Engineer: A tryptophan stands out on a helix of our target, a DUF4440 domain-containing protein from Actinomycetes, amid nonpolar and charged side chains.

The target sequence is MGQHDRGEVRDEDAVRALAGALAEAWNRGDADAYGEVFTEDAEYVDFMGQRARGRREIVETHRWLFATVLKGSRMSGVGPSGAEVRFLTPDVAVLVSTEGGVALPGQELTSDRLSTVTLVAVRRAGGWRFAHFQNTRQQAPAGQGVGRRD

The starting minibinder is MEVRLIEFRSYSEFLDFIKKAKKAEVKVVETERGNPVAVIPLEGKYYVFSADGLLVAVAESEEEAYREAIRRYGRVEK

Predicted structure:
């Protein structure tokens, strides 16, 4: 394995570890730790299209959610091995998970909560952090999804 | 009094709701299915918000809000 291969392996490992830290923070309900995986200017788009701008808004929103409607929830299918990783440049990676989502307390992730999660990681002086989070709830096409899937 | 469902018409409308909800005294109701449901008193009404997130039920009283949470997710029985 050449030096380029080792550098790329270390970077992929670092990006996957960052996804692990993201999921761990969610699973503990730790909004401050959750915010630490993001850049200060990161943007965050939830499954409803709500956009948080900057780490501060990400932390404030998730602190509220973890105390309320996401209390005890788990981020499933997103973590060190949960996503495909593709480097756009040596300093920019895109992660996509198609098997992830937020599971309700004490339950496995159900198909109606399955999401495609896209993360953009950037390397800056302080290491790798996520600059963007995008959550797309998977849905059947209109007309074919009339009537709930079970 | 009836309970009605609201969809947010824009991201700005949803963000305004969240800003107000952060300042309210939110009660979290555990339901039979395990979904935490937030009952949020705002501007004389009670909003029922869940991790399903897409729809918000609005009731005129706390009792109606609790009834809607139970109807949607089952009774919280211990």
């Amino acid at each position: 394995m050449g030096q380029h291969d080792r550098g790329e392996v270390r970077d992929e490992d670092a990006v996957r570890a960052l996804a692990g830290a993201l999921a761990e923070a969610w699973n503990r309900g730790d909004a401050d730790a959750y915010g630490e995986v993001f850049t200060e200017d990161a943007e965050y788009v939830d499954f409803m299209g709500q956009r948080a701008r900057g780490r501060r808004e990400i932390v404030e929103t998730h602190r509220w959610l973890f105390a309320t409607v996401l209390k005890g929830s788990r981020m499933s299918g997103v973590g060190p091995s949960g996503a495909e990783v593709r480097f756009l440049t040596p300093d920019v990676a895109v992660l996509v998970s198609t098997e992830g989502g937020v599971a309700l307390p004490g339950q496995e992730l159900t198909s109606d909560r399955l999401s495609t999660v896209t993360l953009v990681a950037v390397r800056r002086a302080g290491g790798w952090r996520f600059a963007h989070f995008q959550n797309t709830r998977q849905q059947a096409p209109a007309g074919q999804g009339v009537g709930r899937r079970d | 009094m009836e309970v009605r469902l609201i969809e947010f018409r824009s991201y700005s409308e949803f963000l305004d709701f969240i800003k107000k909800a952060k300042k309210a005294e939110v009660k979290v109701v555990e339901t039979e299915r395990g979904n935490p449901v937030a009952v949020i008193p705002l501007e004389g009404k009670y909003y029922v918000f869940s991790a399903d997130g897409l729809l918000v039920a609005v009731a005129e009283s706390e009792e109606e809000a609790y009834r809607e949470a139970i109807r949607r997710y089952g009774r919280v029985e211990k």

What holds them together?

Analyst: Every structure and binding effect here is computed, not measured. Binder I18, A21, K22, V26 and F49 gather around that tryptophan, target W64. Binder Y11, F14 and L15 cover target M48 to Q50, while binder D52 forms a salt bridge with target R113.

Engineer: How would the binder edits A38M and A51V change the interaction?

Analyst: They are predicted to weaken it. Strand residue A38 grazes target V69 and loop residue A51 rests against it, but after the edits the complex cannot be placed reliably. Crowding is possible, though unproven. The starting design remains the current lead.

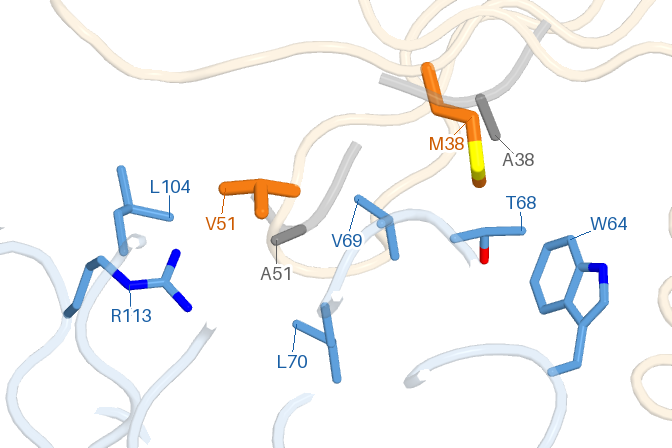
A51V and A38M near target V69 and L70, with old side chains gray, new ones orange and target residues blue. In every panel, a dashed line is a polar contact in that particular model; the description keeps to bonds found in a majority of the models.

Engineer: Suppose I say V28L with A51V would impair recognition of the target. True?

Analyst: Not true; predicted recognition stays steady, so neither is kept. Strand position 28 still meets target T68, and V51 extends beyond target V69 to L70 and L104. Valine can fit here, casting suspicion on A38M in the previous round.

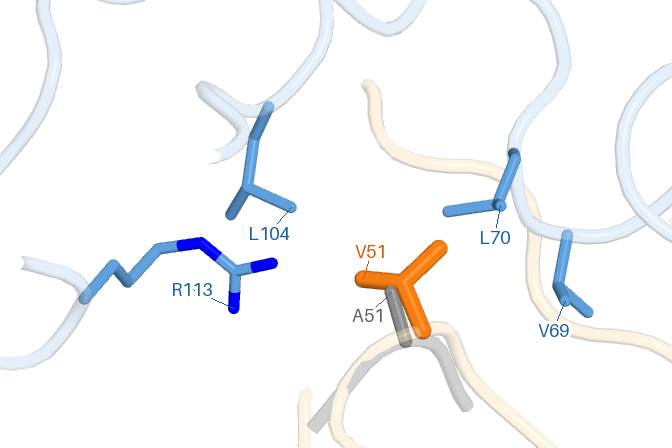
A51V beside target V69, L70, L104 and R113.

Engineer: Would you expect I18H and S50F to help the binder engage?

Analyst: No, they should hinder engagement. Helix residue I18 lies against target W64, and loop residue S50 skims V69. The variant has no dependable pose, so lost nonpolar contact and excess bulk are only possible causes.

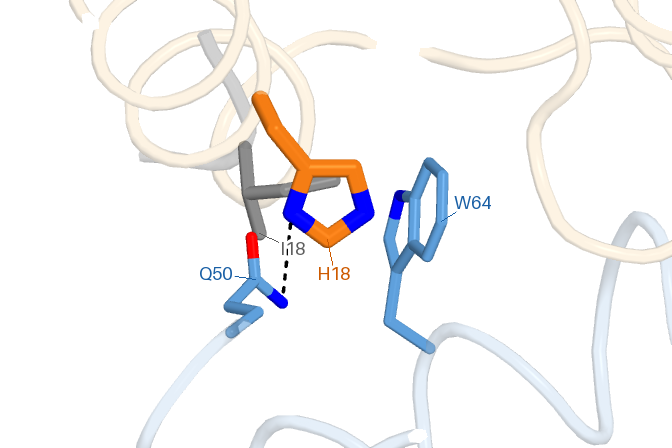
I18H with target Q50 and W64.

Engineer: What would I18R and P36F do to the interaction?

Analyst: They would weaken it greatly, the prediction says, again leaving the pose uncertain. Arginine brings charge to the contact with target W64, while phenylalanine replaces a compact strand proline nestled among target V69, K71 and P105. Either could be costly.

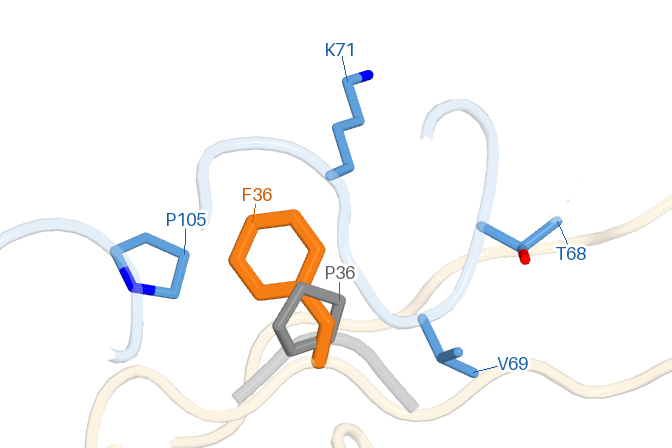
P36F among target T68, V69, K71 and P105.

Engineer: S50L with D52Y would impair recognition. True?

Analyst: Not true; computed recognition holds about level, though in a different pose. L50 finds no lasting contact. Loop position 52 trades its salt bridge with target R113 for contacts with D46, F47, L65 and L70, perhaps an even exchange. The current lead stays.

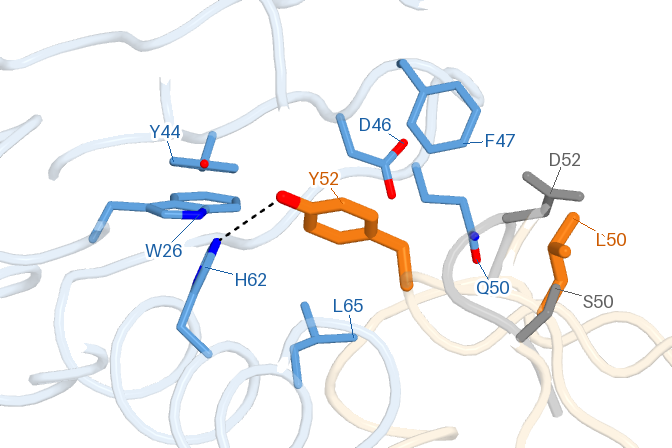
D52Y and S50L near target D46, F47 and L65, with the old binder laid onto the new pose.

Engineer: Should K19R and S50N help engagement?

Analyst: Yes, they should help, and this becomes the current lead. On the helix, K19 has no stable partner, whereas R19 forms a salt bridge with target E60. N50 only brushes target V69, as serine does. The pose shifts, giving binder F8 a backbone hydrogen bond to target Q50. The new charge pair is a plausible cause, but it isn't isolated.

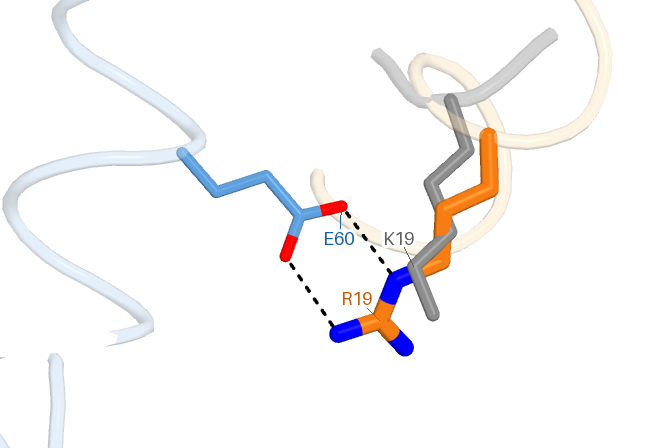
K19R beside target E60, with the old binder laid onto the new pose.

Engineer: How would Y11W and L54R change things?

Analyst: They would weaken predicted binding. Helix position 11 exchanges a hydrogen bond to target T61 for bonds to D46 and R51. Loop position 54 gains a salt bridge with target D46 but leaves F47, and binder F14 and I18 lose target T61. The polar gains may not repay the lost packing.

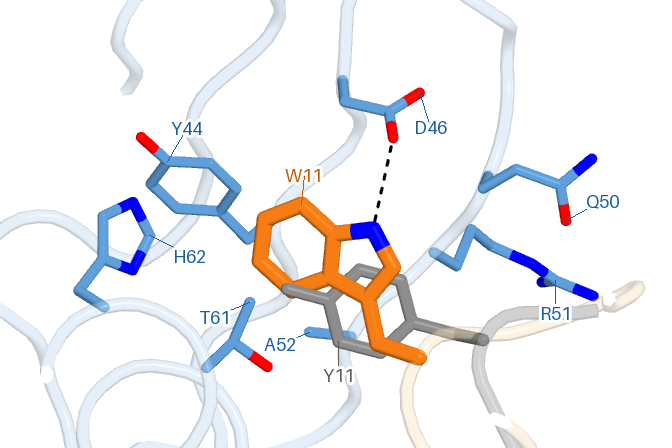
Y11W among target D46, R51, A52 and T61.

Engineer: Is it true that A38G with A51S would impair recognition?

Analyst: True, recognition is predicted to suffer. Position 38 stays marginal near target V69, while position 51 loses the backbone hydrogen bond to target R113 that it makes in the current lead. Glycine might also loosen the strand.

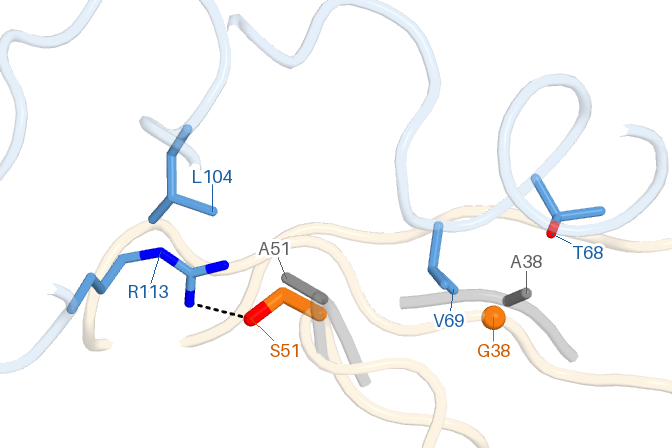
A51S and A38G near target T68, V69, L104 and R113.

Engineer: Would you expect N50Q and A51H to help?

Analyst: No, they should hinder engagement severely. Q50 loses its faint touch on target V69, and H51 swaps the bond to target R113 for contacts with F47, V69 and L70. The pose shifts, pulling binder Y11 off target R51 and A52. Perhaps this loop cannot take so much bulk.

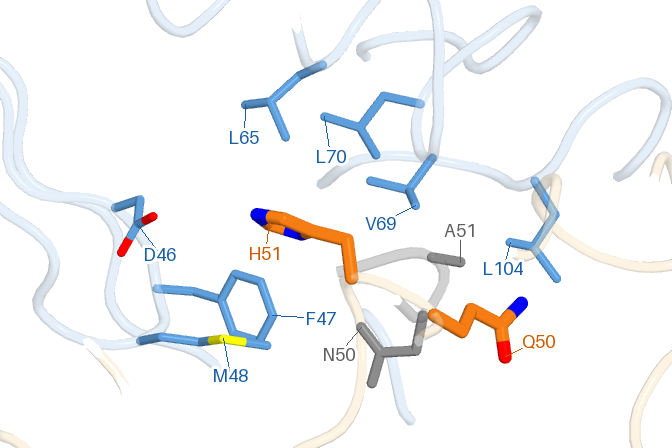
A51H and N50Q near target F47, V69 and L70.

Engineer: What effect would Y11F and R19K have?

Analyst: They are expected to weaken the interaction. Phenylalanine keeps much of tyrosine's packing but lacks the hydroxyl, and the hydrogen bond to target T61 disappears. Lysine, though still positive, loses the salt bridge with target E60. Both losses could matter.

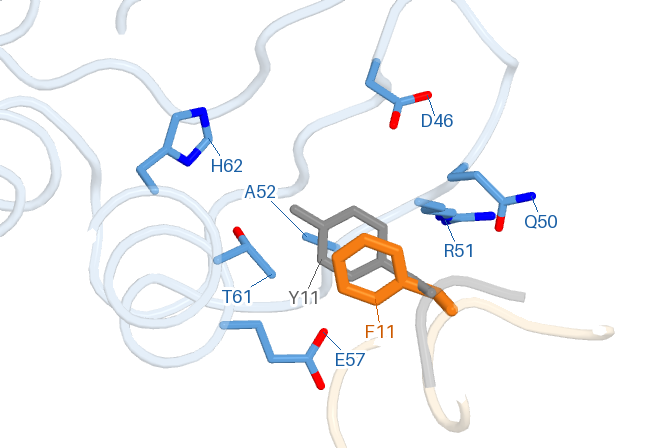
Y11F among target Q50, R51, A52, E57 and T61.

Engineer: Y11W with F49M would impair recognition. True?

Analyst: Not true; predicted recognition improves, and both enter the current lead. The larger W11 ring adds target Y44 and D46 to tyrosine's contacts, though the hydrogen bond to T61 goes. On a strand, flexible M49 keeps target W64 and adds V69. Binder K22 also pairs with target E60. Since Y11W fared worse alongside L54R, its companion edit seems to matter.

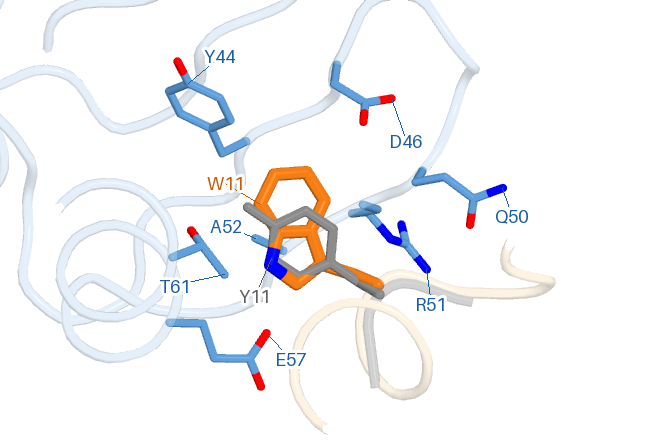
Y11W among target Y44, D46, Q50, R51, A52 and T61.

Engineer: Would F14K and G53A help the binder engage?

Analyst: Yes, they should, and both are carried forward. Helix position 14 gives up target T61 and L65 for a salt bridge with D46. In the loop, A53 reaches target L65, where glycine makes no steady contact, so its methyl may cover what phenylalanine leaves. Binder W11 also gains a hydrogen bond to target T61.

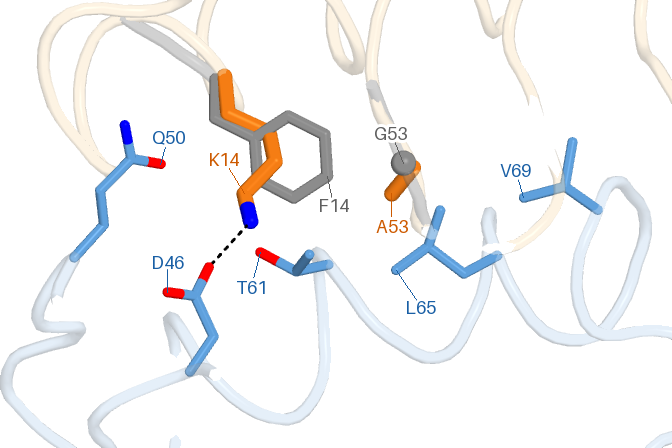
F14K and G53A near target D46, T61 and L65.

Engineer: How would S10D and R33Q alter the interaction?

Analyst: They likely wouldn't change it, by the prediction, and neither is kept. Both sit in loops. Position 10 stays on the fringe of target Q50, and position 33 still bonds to target Q107 through backbone, which may explain the tolerance.

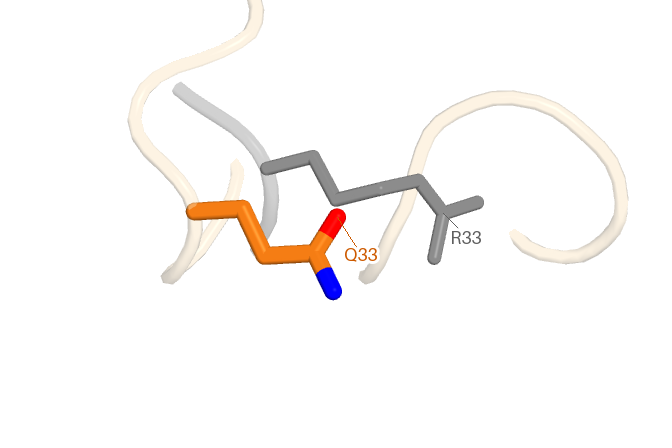
R33Q, with no target residue close enough to be drawn.

Engineer: Say K14E with R19Y would impair recognition. Is that true?

Analyst: True, and the predicted loss is large. The salt bridges from these positions to target D46 and E60 both vanish, and binder W11 loses target Y44 and D46. Glutamate probably repels D46, while neutral tyrosine hardly reaches E60.

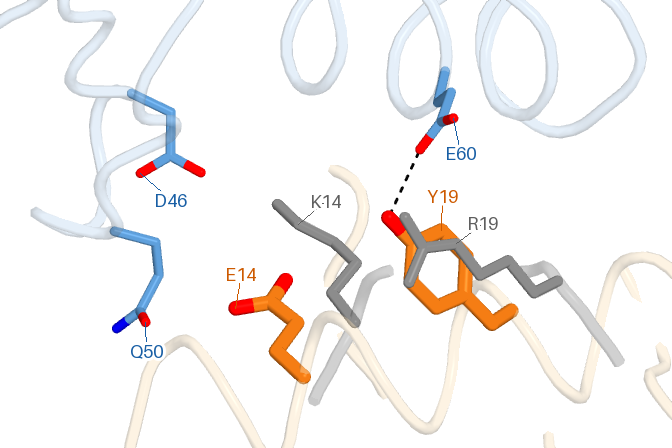
R19Y and K14E near target D46, Q50 and E60.

Engineer: Do you expect R9L and N35Y to help?

Analyst: No, modelled engagement seems unaffected, so the current lead stands. Loop position 9 only skirts target Q50 either way, and strand position 35 meets target L104 as asparagine or tyrosine. The larger ring finds no new partner.

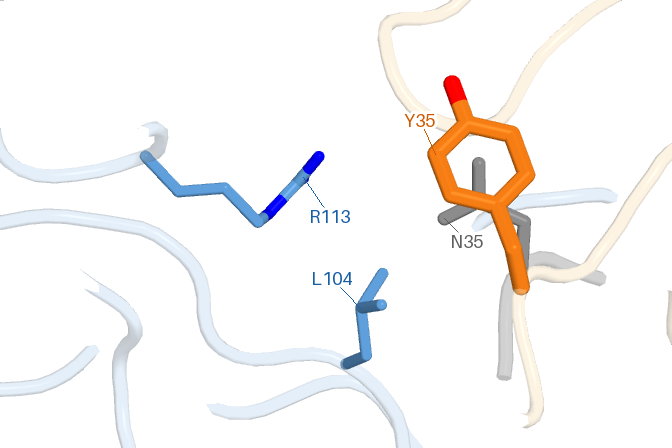
N35Y near target L104 and R113.

Engineer: How would A38E and A53G change the interaction?

Analyst: They would sharply weaken predicted binding. Where alanine only grazes target V69, E38 contacts T68 and V69 and hydrogen-bonds to the V69 backbone. But placing a charge against this largely nonpolar patch may be costly. Meanwhile, G53 loses target L65, and binder V28 loses target T68.

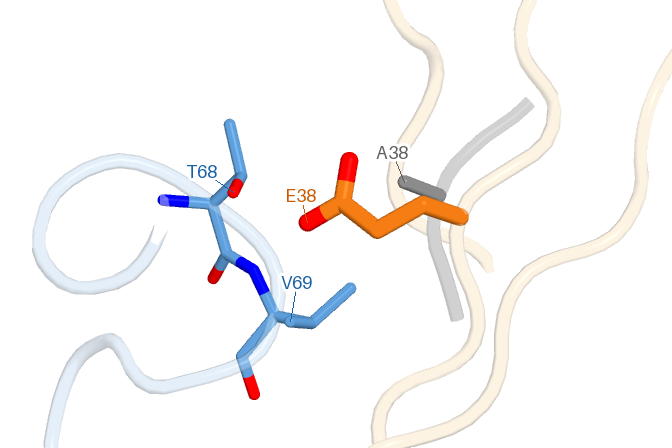
A38E beside target T68 and V69.

Engineer: Which design comes out best overall?

Analyst: The one carrying K19R, S50N, Y11W, F49M, F14K and G53A. It is predicted to be far better than the start, with a confidently modelled interface.

Its sequence is MEVRLIEFRSWSEKLDFIRKAKKAEVKVVETERGNPVAVIPLEGKYYVMNADALLVAVAESEEEAYREAIRRYGRVEK

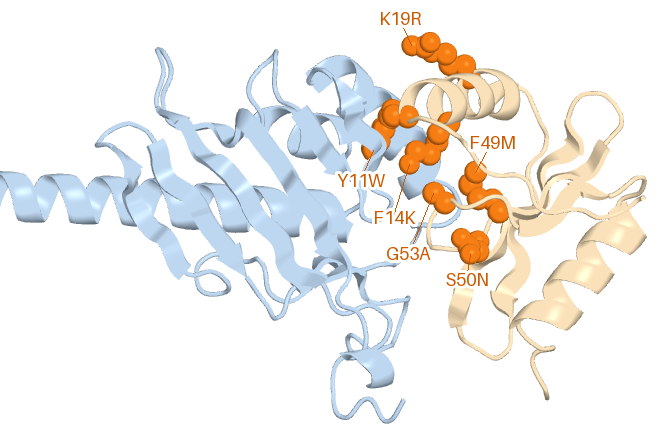
The final complex, target pale blue and binder pale orange, with side chains that differ from the start as orange spheres.

Engineer: So what does this target want from a binder?

Analyst: The predictions favor nonpolar cover for target W64, from binder I18, A21, I40 and M49, and a large aromatic at binder position 11 that spans target Y44 to A52 and hydrogen-bonds to T61. They favor complementary charges too: binder K14 for target D46, R19 and K22 for target E60, and D52 for target R113 and R137. Binder A53 and L54 supply nonpolar contact with target L65, F47 and M48.

Binder positions 9, 10, 33 and 35 appear tolerant. Because the edits come in pairs, the cautions are inferences: avoid negative charge near target D46, polar replacements for binder I18 or L54, bulky rings at binder positions 36 and 51, and replacing binder A38.